# Editing a nanobody against UPF0102 protein SAMN04488540_11099

The target was UPF0102 protein SAMN04488540_11099, from Gammaproteobacteria.

Target sequence: MSREKGQIVEQQVQTWLQQRGLTPVAHNFHCRLGELDLVMQQRNELVFIEVKYRQTPGFGGAIAAVTQTKQRRLRQTAALFLQQRDWNDRPCRFDVVTVVGDRIDWIQNAF

Starting nanobody, numbered sequentially along the chain: QVQLQESGGGLVQPGGSLRLSCSASGSISSSIALGWYRQALGKQRELVANILDEDIIFYIDSVKGRFTISRDNAKNMVYLQMNSLKPEDTAVYFCNAILPSGRRRPERINYWGQGTQVTVSS

In silico complex, binder last:
């Protein structure tokens, strides 16, 4: 997937989540440990969102789960994000948003 | 270079339909995304619909089910079929094309039309 295409899909997901009451905090945060696609806020909770997309919907092949290795990396990256902002005590969660064709599925507390 | 020109706007009653067309002066077959944005008086430009390669299509909630985006790469055209129009759809509608970066050209991966006015009024 091209970098530009992925960024467009992430922006679409951000818009979609804003219509559902979340507010943007950051996007495309990078550090040596990894990257965060979207960081948003729902009420008092920070929401770290991994965006995944596929061309074709289908049972069992829709979207692969986030691997344990990727989950660990995302948690480490989120910890640095929080540390840099002195937000270590804020409640947070990890969500996954999947995009398949014209369908968007939002999996809250995915890991 | 791509130049975009919208057409098909106008005045329509609530519940009516319009079909917007966007003509491109160059090939859009290699585009990453083709889309429609709108800007109501006093508001920021907002995305209405995008179509990416491989049938990824997005609509904002307020138009989903009423608007349909499509493209014809052979004719270098992008369309927005707008049904069941409401007064809150009143805006200037802009066509947008996003092409791949990385060629030796001016950095213009985002191309915009000049817009076409859609007015929904009783």

All structures and binding effects described here were predicted by computation, and none was measured in a laboratory.

## I57R/F58K

Both edits fell in the binder's CDR2. Ile57 only grazed the target's Gly101 and Asp102, while Phe58 lay against target Gln12, Thr15, Trp16 and Ile104. The mutant was predicted to underperform its parent, the starting design, by a wide margin. It could not be placed reliably on the target. Lysine probably suited the partly hydrophobic Phe58 site poorly, though Arg57 may have contributed.

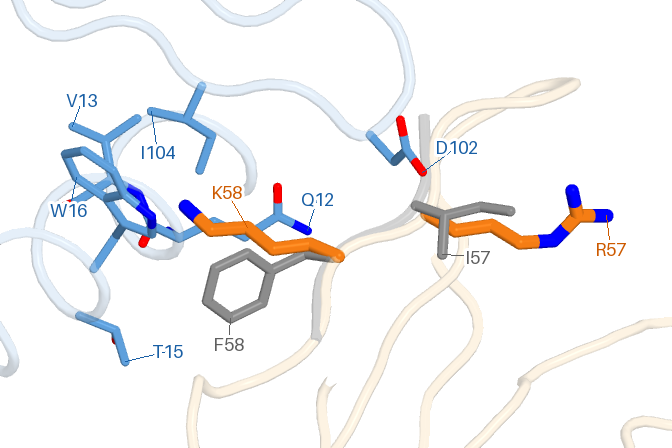
I57R/F58K on the parent's pose near target Gln12, Trp16, Asp102 and Ile104, with old side chains gray, new ones orange and target residues blue. Dashes in these pictures mark polar contacts in a single prediction; only those that persist from model to model count as bonds in the text.

## I98V/P106G

In CDR3, Ile98 brushed the target's Ile8, and Pro106 had no lasting contact. The modelled interaction was strengthened, and this mutant became the parent. Val98 and the binder's Ala33 now rested against Ile8. The Gly106 backbone hydrogen-bonded to target Glu4, and binder Arg108 to target Gln7, although binder Arg105 came near the like-charged target Arg3. Glycine's flexibility may have let the loop settle against the target helix, but the edits were not tried separately here.

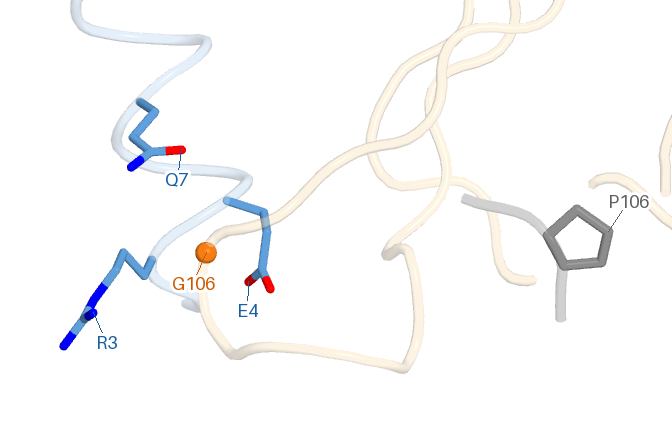
P106G near target Arg3, Glu4 and Gln7, with the parent laid onto the mutant's pose.

## N50L/L52D

The binder's Asn50 lightly touched target Ile8 and Gln12, and Leu52, also in CDR2, leaned on target Lys5 and Ile8. The mutant was expected to lose much of its affinity, and no dependable complex emerged. Aspartate might seem a good partner for Lys5, but placing a charge beside Ile8 probably cost a hydrophobic contact. The share owed to Leu50 was unknown.

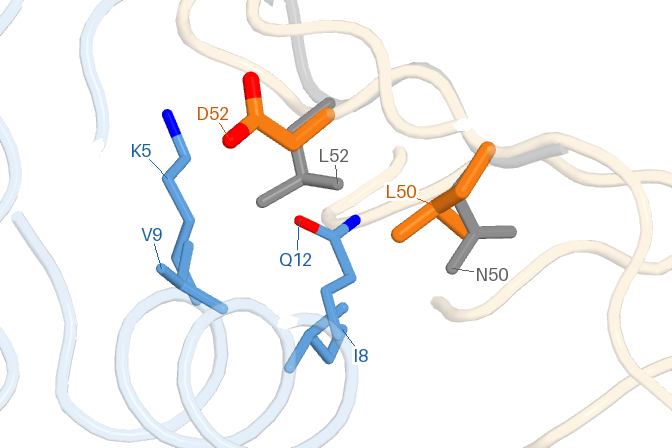
N50L/L52D on the parent's pose near target Lys5, Ile8, Val9 and Gln12.

## D53Y

Asp53 in the binder's CDR2 formed a salt bridge with the target's Lys5. As a result of D53Y, predicted affinity fell steeply, and the binding position became uncertain. Tyrosine is bulky and uncharged, so the likely cause was the lost charge pairing, perhaps with some crowding.

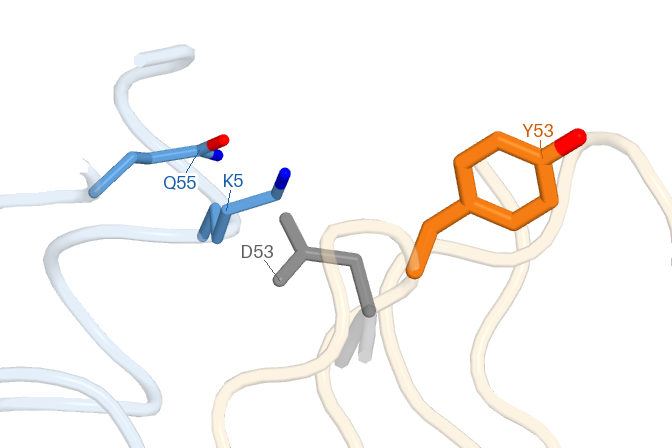
D53Y on the parent's pose near target Lys5 and Gln55.

## F58T

This edit shrank the binder's Phe58, which covered target Gln12, Thr15, Trp16 and Ile104. Predicted recognition of the target was poorer. The binder took up a different pose, in which Thr58 just reached target Leu80. A small polar side chain probably could not replace the broad ring, suggesting that Phe58 helped hold the binder at its site.

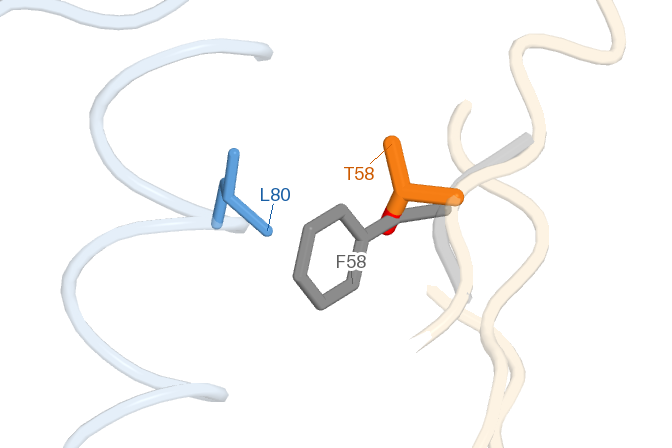
F58T near target Leu80, with the parent laid onto the mutant's pose.

## A33Y/N50S

Ala33 in CDR1 sat against the target's Ile8, and the binder's Asn50 skimmed Ile8 and target Gln12. This mutant was computed to bind far less strongly than the parent, with no trustworthy pose. A space that suited a methyl group may have had no room for tyrosine, though shortening residue 50 could also have mattered.

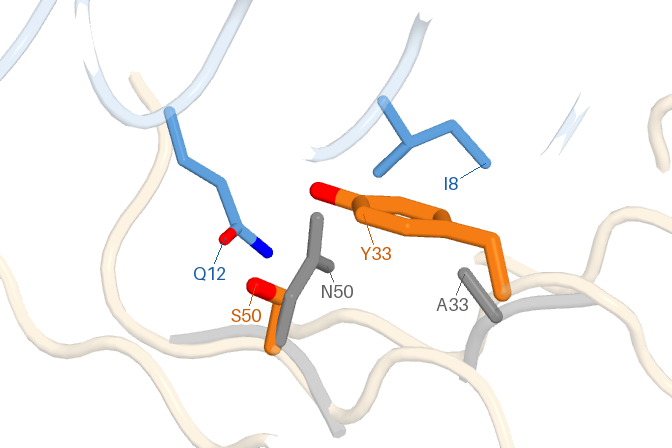
A33Y/N50S on the parent's pose near target Ile8 and Gln12.

## A33S/G106I

The binder's Ala33 touched target Ile8, and its Gly106 made a backbone hydrogen bond to target Glu4. Carrying both edits, the binder was predicted to fall far short of the parent, and its placement was unresolved. Serine put a hydroxyl beside a hydrophobic residue, while branched isoleucine restricted the CDR3 backbone. Either could have been responsible.

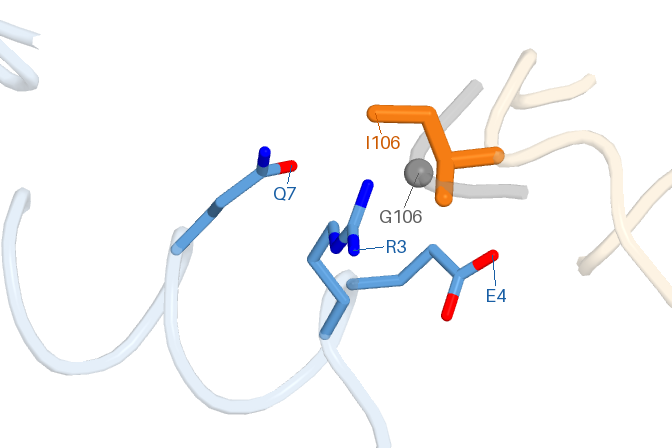
G106I on the parent's pose near target Arg3, Glu4 and Gln7.

## E54D

Glu54 in the binder's CDR2 had no persistent contact, and this edit shortened it by one methylene. The predicted interaction was strengthened, so the mutant became the parent. Asp54 formed a salt bridge with target Lys5, hydrogen-bonded to target Tyr53 and lay against target Gln55. The shorter side chain probably held its carboxylate where these partners could reach it.

Neighboring contacts shifted too. Binder Asn50 gained a hydrogen bond to target Gln12, and binder Ile56 met target Gly101 and Asp102. The binder's Leu52 left Ile8, and its Ile57 and Lys64 lost hydrogen bonds to the backbone of Gly101 and Asp102, respectively.

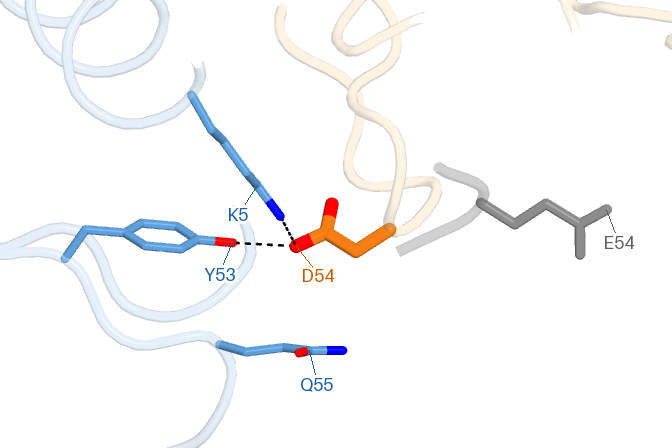
E54D near target Lys5, Tyr53 and Gln55, with the parent laid onto the mutant's pose.

## D53L

The binder's Asp53 lay against target Lys5 and paired with its charge. The D53L mutant was expected to lose a great deal of affinity. Leu53 made no stable contact. Binder Leu52 regained target Ile8, but binder Ile32 lost it, and binder Asp54 lost its hydrogen bond to target Tyr53. Leucine resembles aspartate in shape, so this result, like that of D53Y, pointed to the importance of the negative charge.

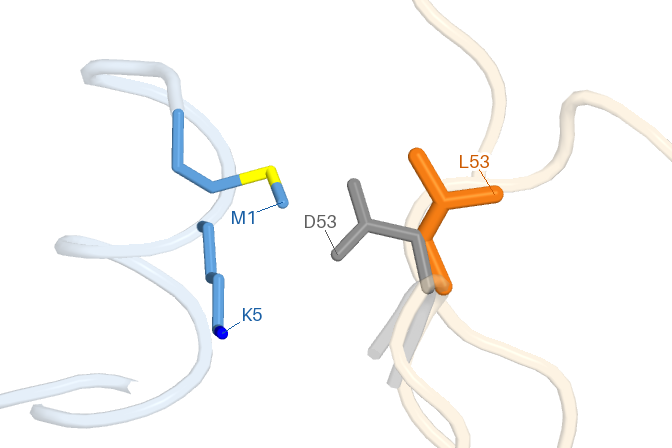
D53L near target Met1 and Lys5.

## L52P/G106E

In this parent, binder Leu52 rested on target Lys5, and Gly106 was only in slight contact with target Arg3, Glu4 and Gln7. As a result of the pair of edits, much of the predicted affinity was lost, and no credible pose was found. Proline may have distorted CDR2, or Glu106 may have been repelled by Glu4.

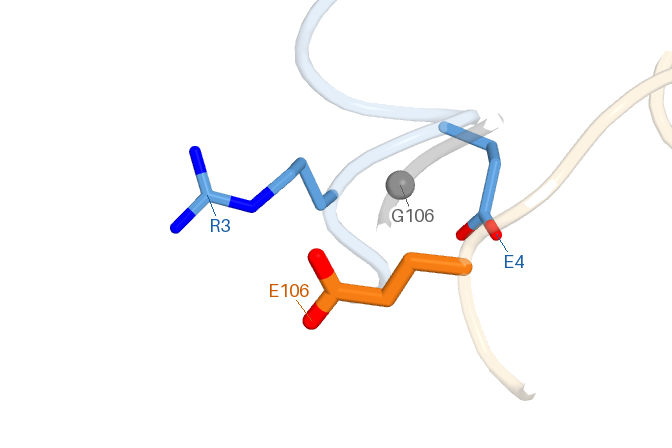
G106E on the parent's pose near target Arg3 and Glu4.

## F58W/G106L

Both edits added bulk, one at binder Phe58, against target Gln12, Thr15, Trp16 and Ile104, and the other at Gly106, which grazed target Arg3, Glu4 and Gln7. Modelled recognition was much poorer, with no settled binding position. Tryptophan may have been too large, but Leu106 could equally have crowded the helix, so this did not rule out other aromatic residues at position 58.

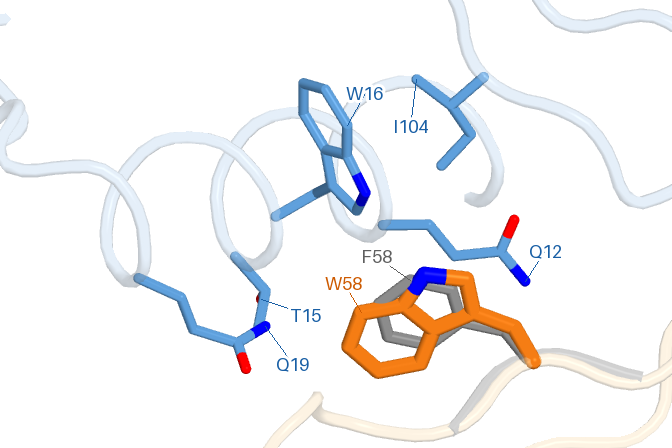
F58W on the parent's pose near target Gln12, Thr15, Trp16, Gln19 and Ile104.

## I28T/I56H

Ile28 in CDR1 had no regular contact, while Ile56 in CDR2 lay against the target loop at Gly101 and Asp102. The mutant was predicted to bind more strongly and became the parent. His56 hydrogen-bonded to target Gln12 and the Gly101 backbone, and its ring met target Tyr53. Binder Leu52 returned to target Ile8, binder Asp54 added a backbone hydrogen bond to target Gln55, and binder Pro100 reached target Glu4, while binder Ile32 left target Lys5.

Histidine can both pack and hydrogen-bond, which plausibly suited this mixed surface. Thr28 still had no regular contact, making His56 the likelier contributor, though neither edit was tested alone.

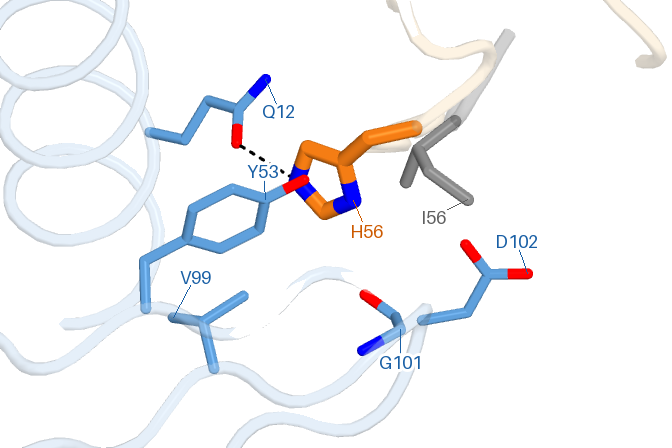
I56H near target Gln12, Tyr53, Val99, Gly101 and Asp102.

## D54E/G106R

The binder's Asp54 engaged target Lys5, Tyr53 and Gln55, and its Gly106 backbone was hydrogen-bonded to target Glu4. This binder was predicted to underperform the parent. Glu54 kept none of the aspartate's contacts, and Arg106 sat near the positive target Arg3. Binder Ala33 and Pro100 lost target Ile8 and Glu4, respectively, although binder Ile32 regained Lys5 and binder Arg105 moved away from Arg3. The earlier E54D result implicated the longer acid, and repulsion at position 106 may have added to the cost.

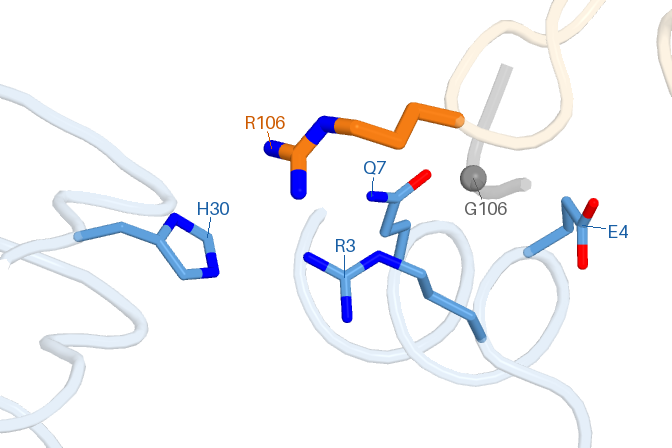
G106R near target Arg3, Glu4, Gln7 and His30.

## V98I

Val98 in the binder's CDR3 touched target Ile8, and this edit restored the starting residue. The predicted interaction was essentially preserved, and the parent was kept with its valine. Ile98 made the same contact, so either branched hydrophobic residue seemed to serve. In hindsight, this suggested that P106G had supplied most of the gain from I98V/P106G, although the binder had changed since then.

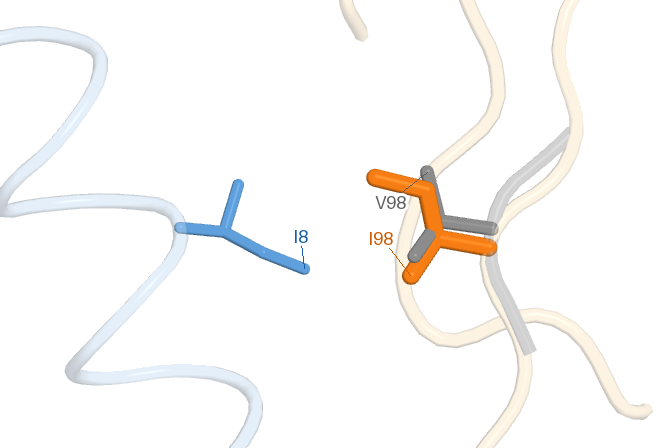
V98I beside target Ile8.

## H56N/F58E

Binder His56 linked target Gln12, Tyr53 and Gly101, while binder Phe58 covered target Gln12, Thr15, Trp16 and Ile104. The mutant was expected to suffer a large loss of affinity, and it could not be positioned with any certainty. Asparagine can hydrogen-bond but lacks a ring, and glutamate brought a charge to a partly hydrophobic site. Given the F58T result, losing Phe58 probably accounted for at least part of the drop.

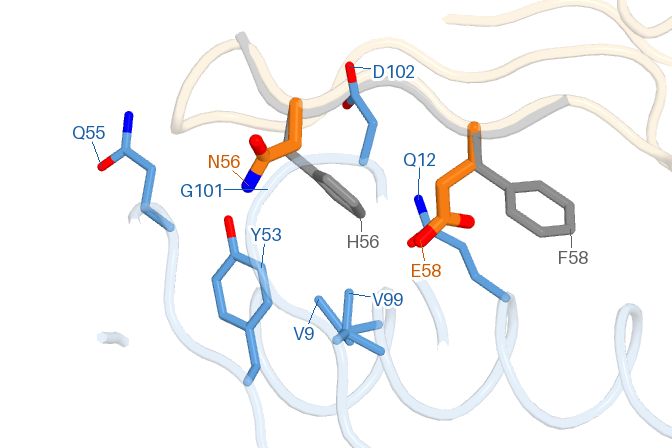
H56N/F58E on the parent's pose near target Gln12, Tyr53, Gly101 and Asp102.

## D53H/G106V

These edits replaced binder Asp53, the salt-bridge partner of target Lys5, and binder Gly106, whose backbone bonded to target Glu4. Computed affinity was largely lost, and no reliable complex formed in the model. Histidine supplies no negative charge, consistent with the other Asp53 replacements. Valine may also have stiffened CDR3.

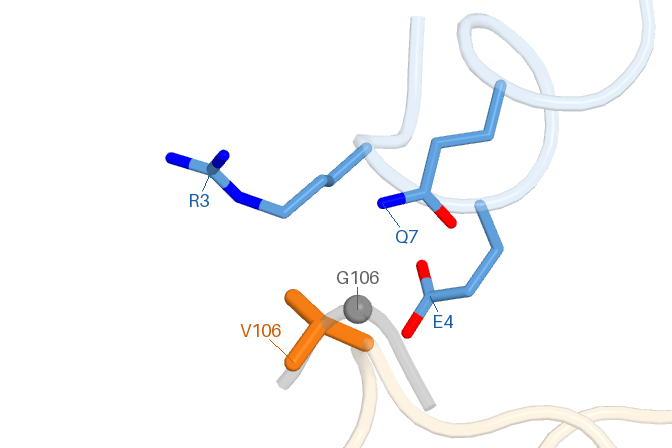
G106V on the parent's pose near target Arg3, Glu4 and Gln7.

## F58I/G106R

Again the edits took the binder's Phe58 from the patch around target Trp16 and changed Gly106 beside target Glu4. Predicted recognition was far poorer, and the pose was undetermined. Isoleucine is hydrophobic but lacks a flat ring. Arg106 had been compatible with a defined pose in D54E/G106R, which cast suspicion on Ile58 without isolating it.

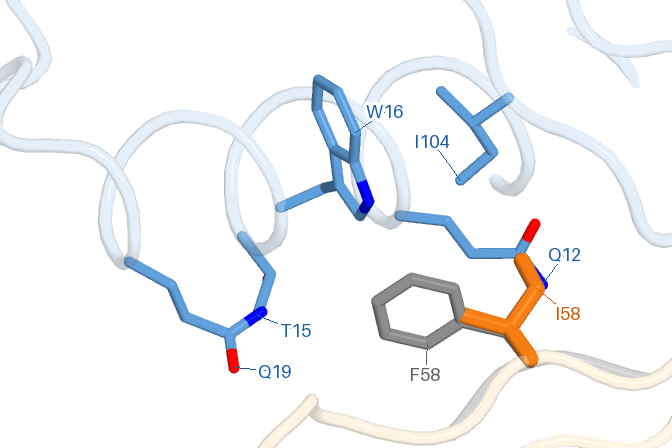
F58I on the parent's pose near target Gln12, Thr15, Trp16, Gln19 and Ile104.

## I32R

Ile32 in the binder's CDR1 lay against target Glu4 and Ile8. The mutant was modelled as binding much less strongly than the parent. Arg32 stayed against Glu4 and formed a salt bridge with it, and binder Asp54 added packing against target Lys5, but residue 32 no longer touched Ile8. An exposed salt bridge often gains little over contact with water, and here it apparently could not repay the lost hydrophobic contact.

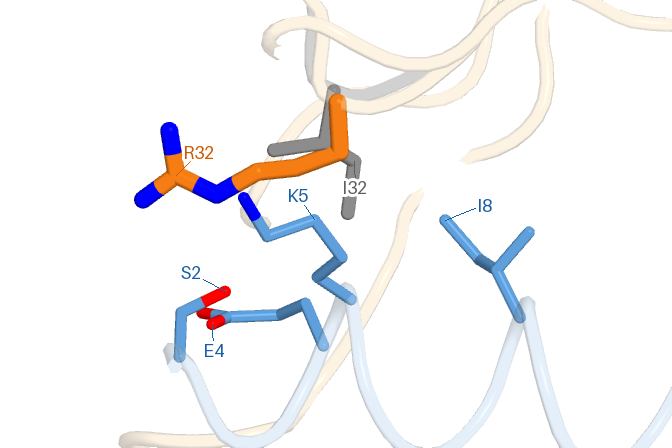
I32R near target Ser2, Glu4, Lys5 and Ile8.

## L52I/D54R

Binder Leu52 rested against target Lys5 and Ile8, and binder Asp54 engaged target Lys5, Tyr53 and Gln55. The mutant was predicted to underperform the parent. Ile52 retained leucine's contacts, whereas Arg54 found no steady partner. Binder Ile32 exchanged Ile8 for Lys5, and binder Pro100 lost target Glu4. Reversing the charge beside Lys5 was the likelier cause, though an effect of Ile52 could not be excluded.

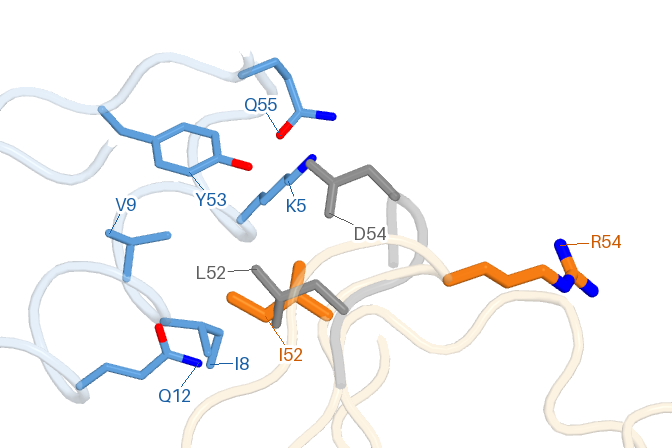
L52I/D54R near target Lys5, Ile8, Gln12, Tyr53 and Gln55.

## The final design and what the predictions favored

The best design carried I28T/E54D/I56H/I98V/P106G. It was predicted to bind far better than the starting nanobody, and its interface was modelled with confidence.

Final sequence: QVQLQESGGGLVQPGGSLRLSCSASGSTSSSIALGWYRQALGKQRELVANILDDDHIFYIDSVKGRFTISRDNAKNMVYLQMNSLKPEDTAVYFCNAVLPSGRRRGERINYWGQGTQVTVSS

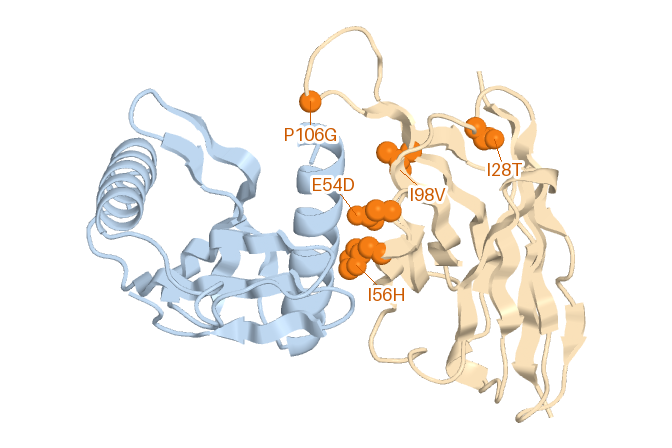
The whole final complex, with the target pale blue, the binder pale orange and side chains that differ from the start as orange spheres.

The predictions favored hydrophobic cover for the target's Ile8, supplied by binder Ile32, Ala33, Leu52 and either valine or isoleucine at position 98. Arginine at 32 was disfavored even though it made a salt bridge. Beside target Lys5 they favored short acidic side chains at binder positions 53 and 54. Removing the charge at 53 or lengthening the side chain at 54 was unfavorable.

Farther along the helix, they favored phenylalanine at binder position 58, against target Trp16 and its neighbors, and every mutant that replaced it fared worse. Histidine at 56 suited the polar and aromatic surface formed by target Gln12, Tyr53 and Gly101. Binder Asn50 also hydrogen-bonded to Gln12. The framework's Ile60 and Asp61 met target Gln19, with Asp61 pairing with target Arg20, though neither binder residue was varied.

In CDR3, the predictions favored glycine at 106, with its backbone bonded to target Glu4 and binder Arg108 reaching target Gln7 and Gln11. They leaned against bulky or charged residues at 106, with the caution that every such replacement came alongside another edit.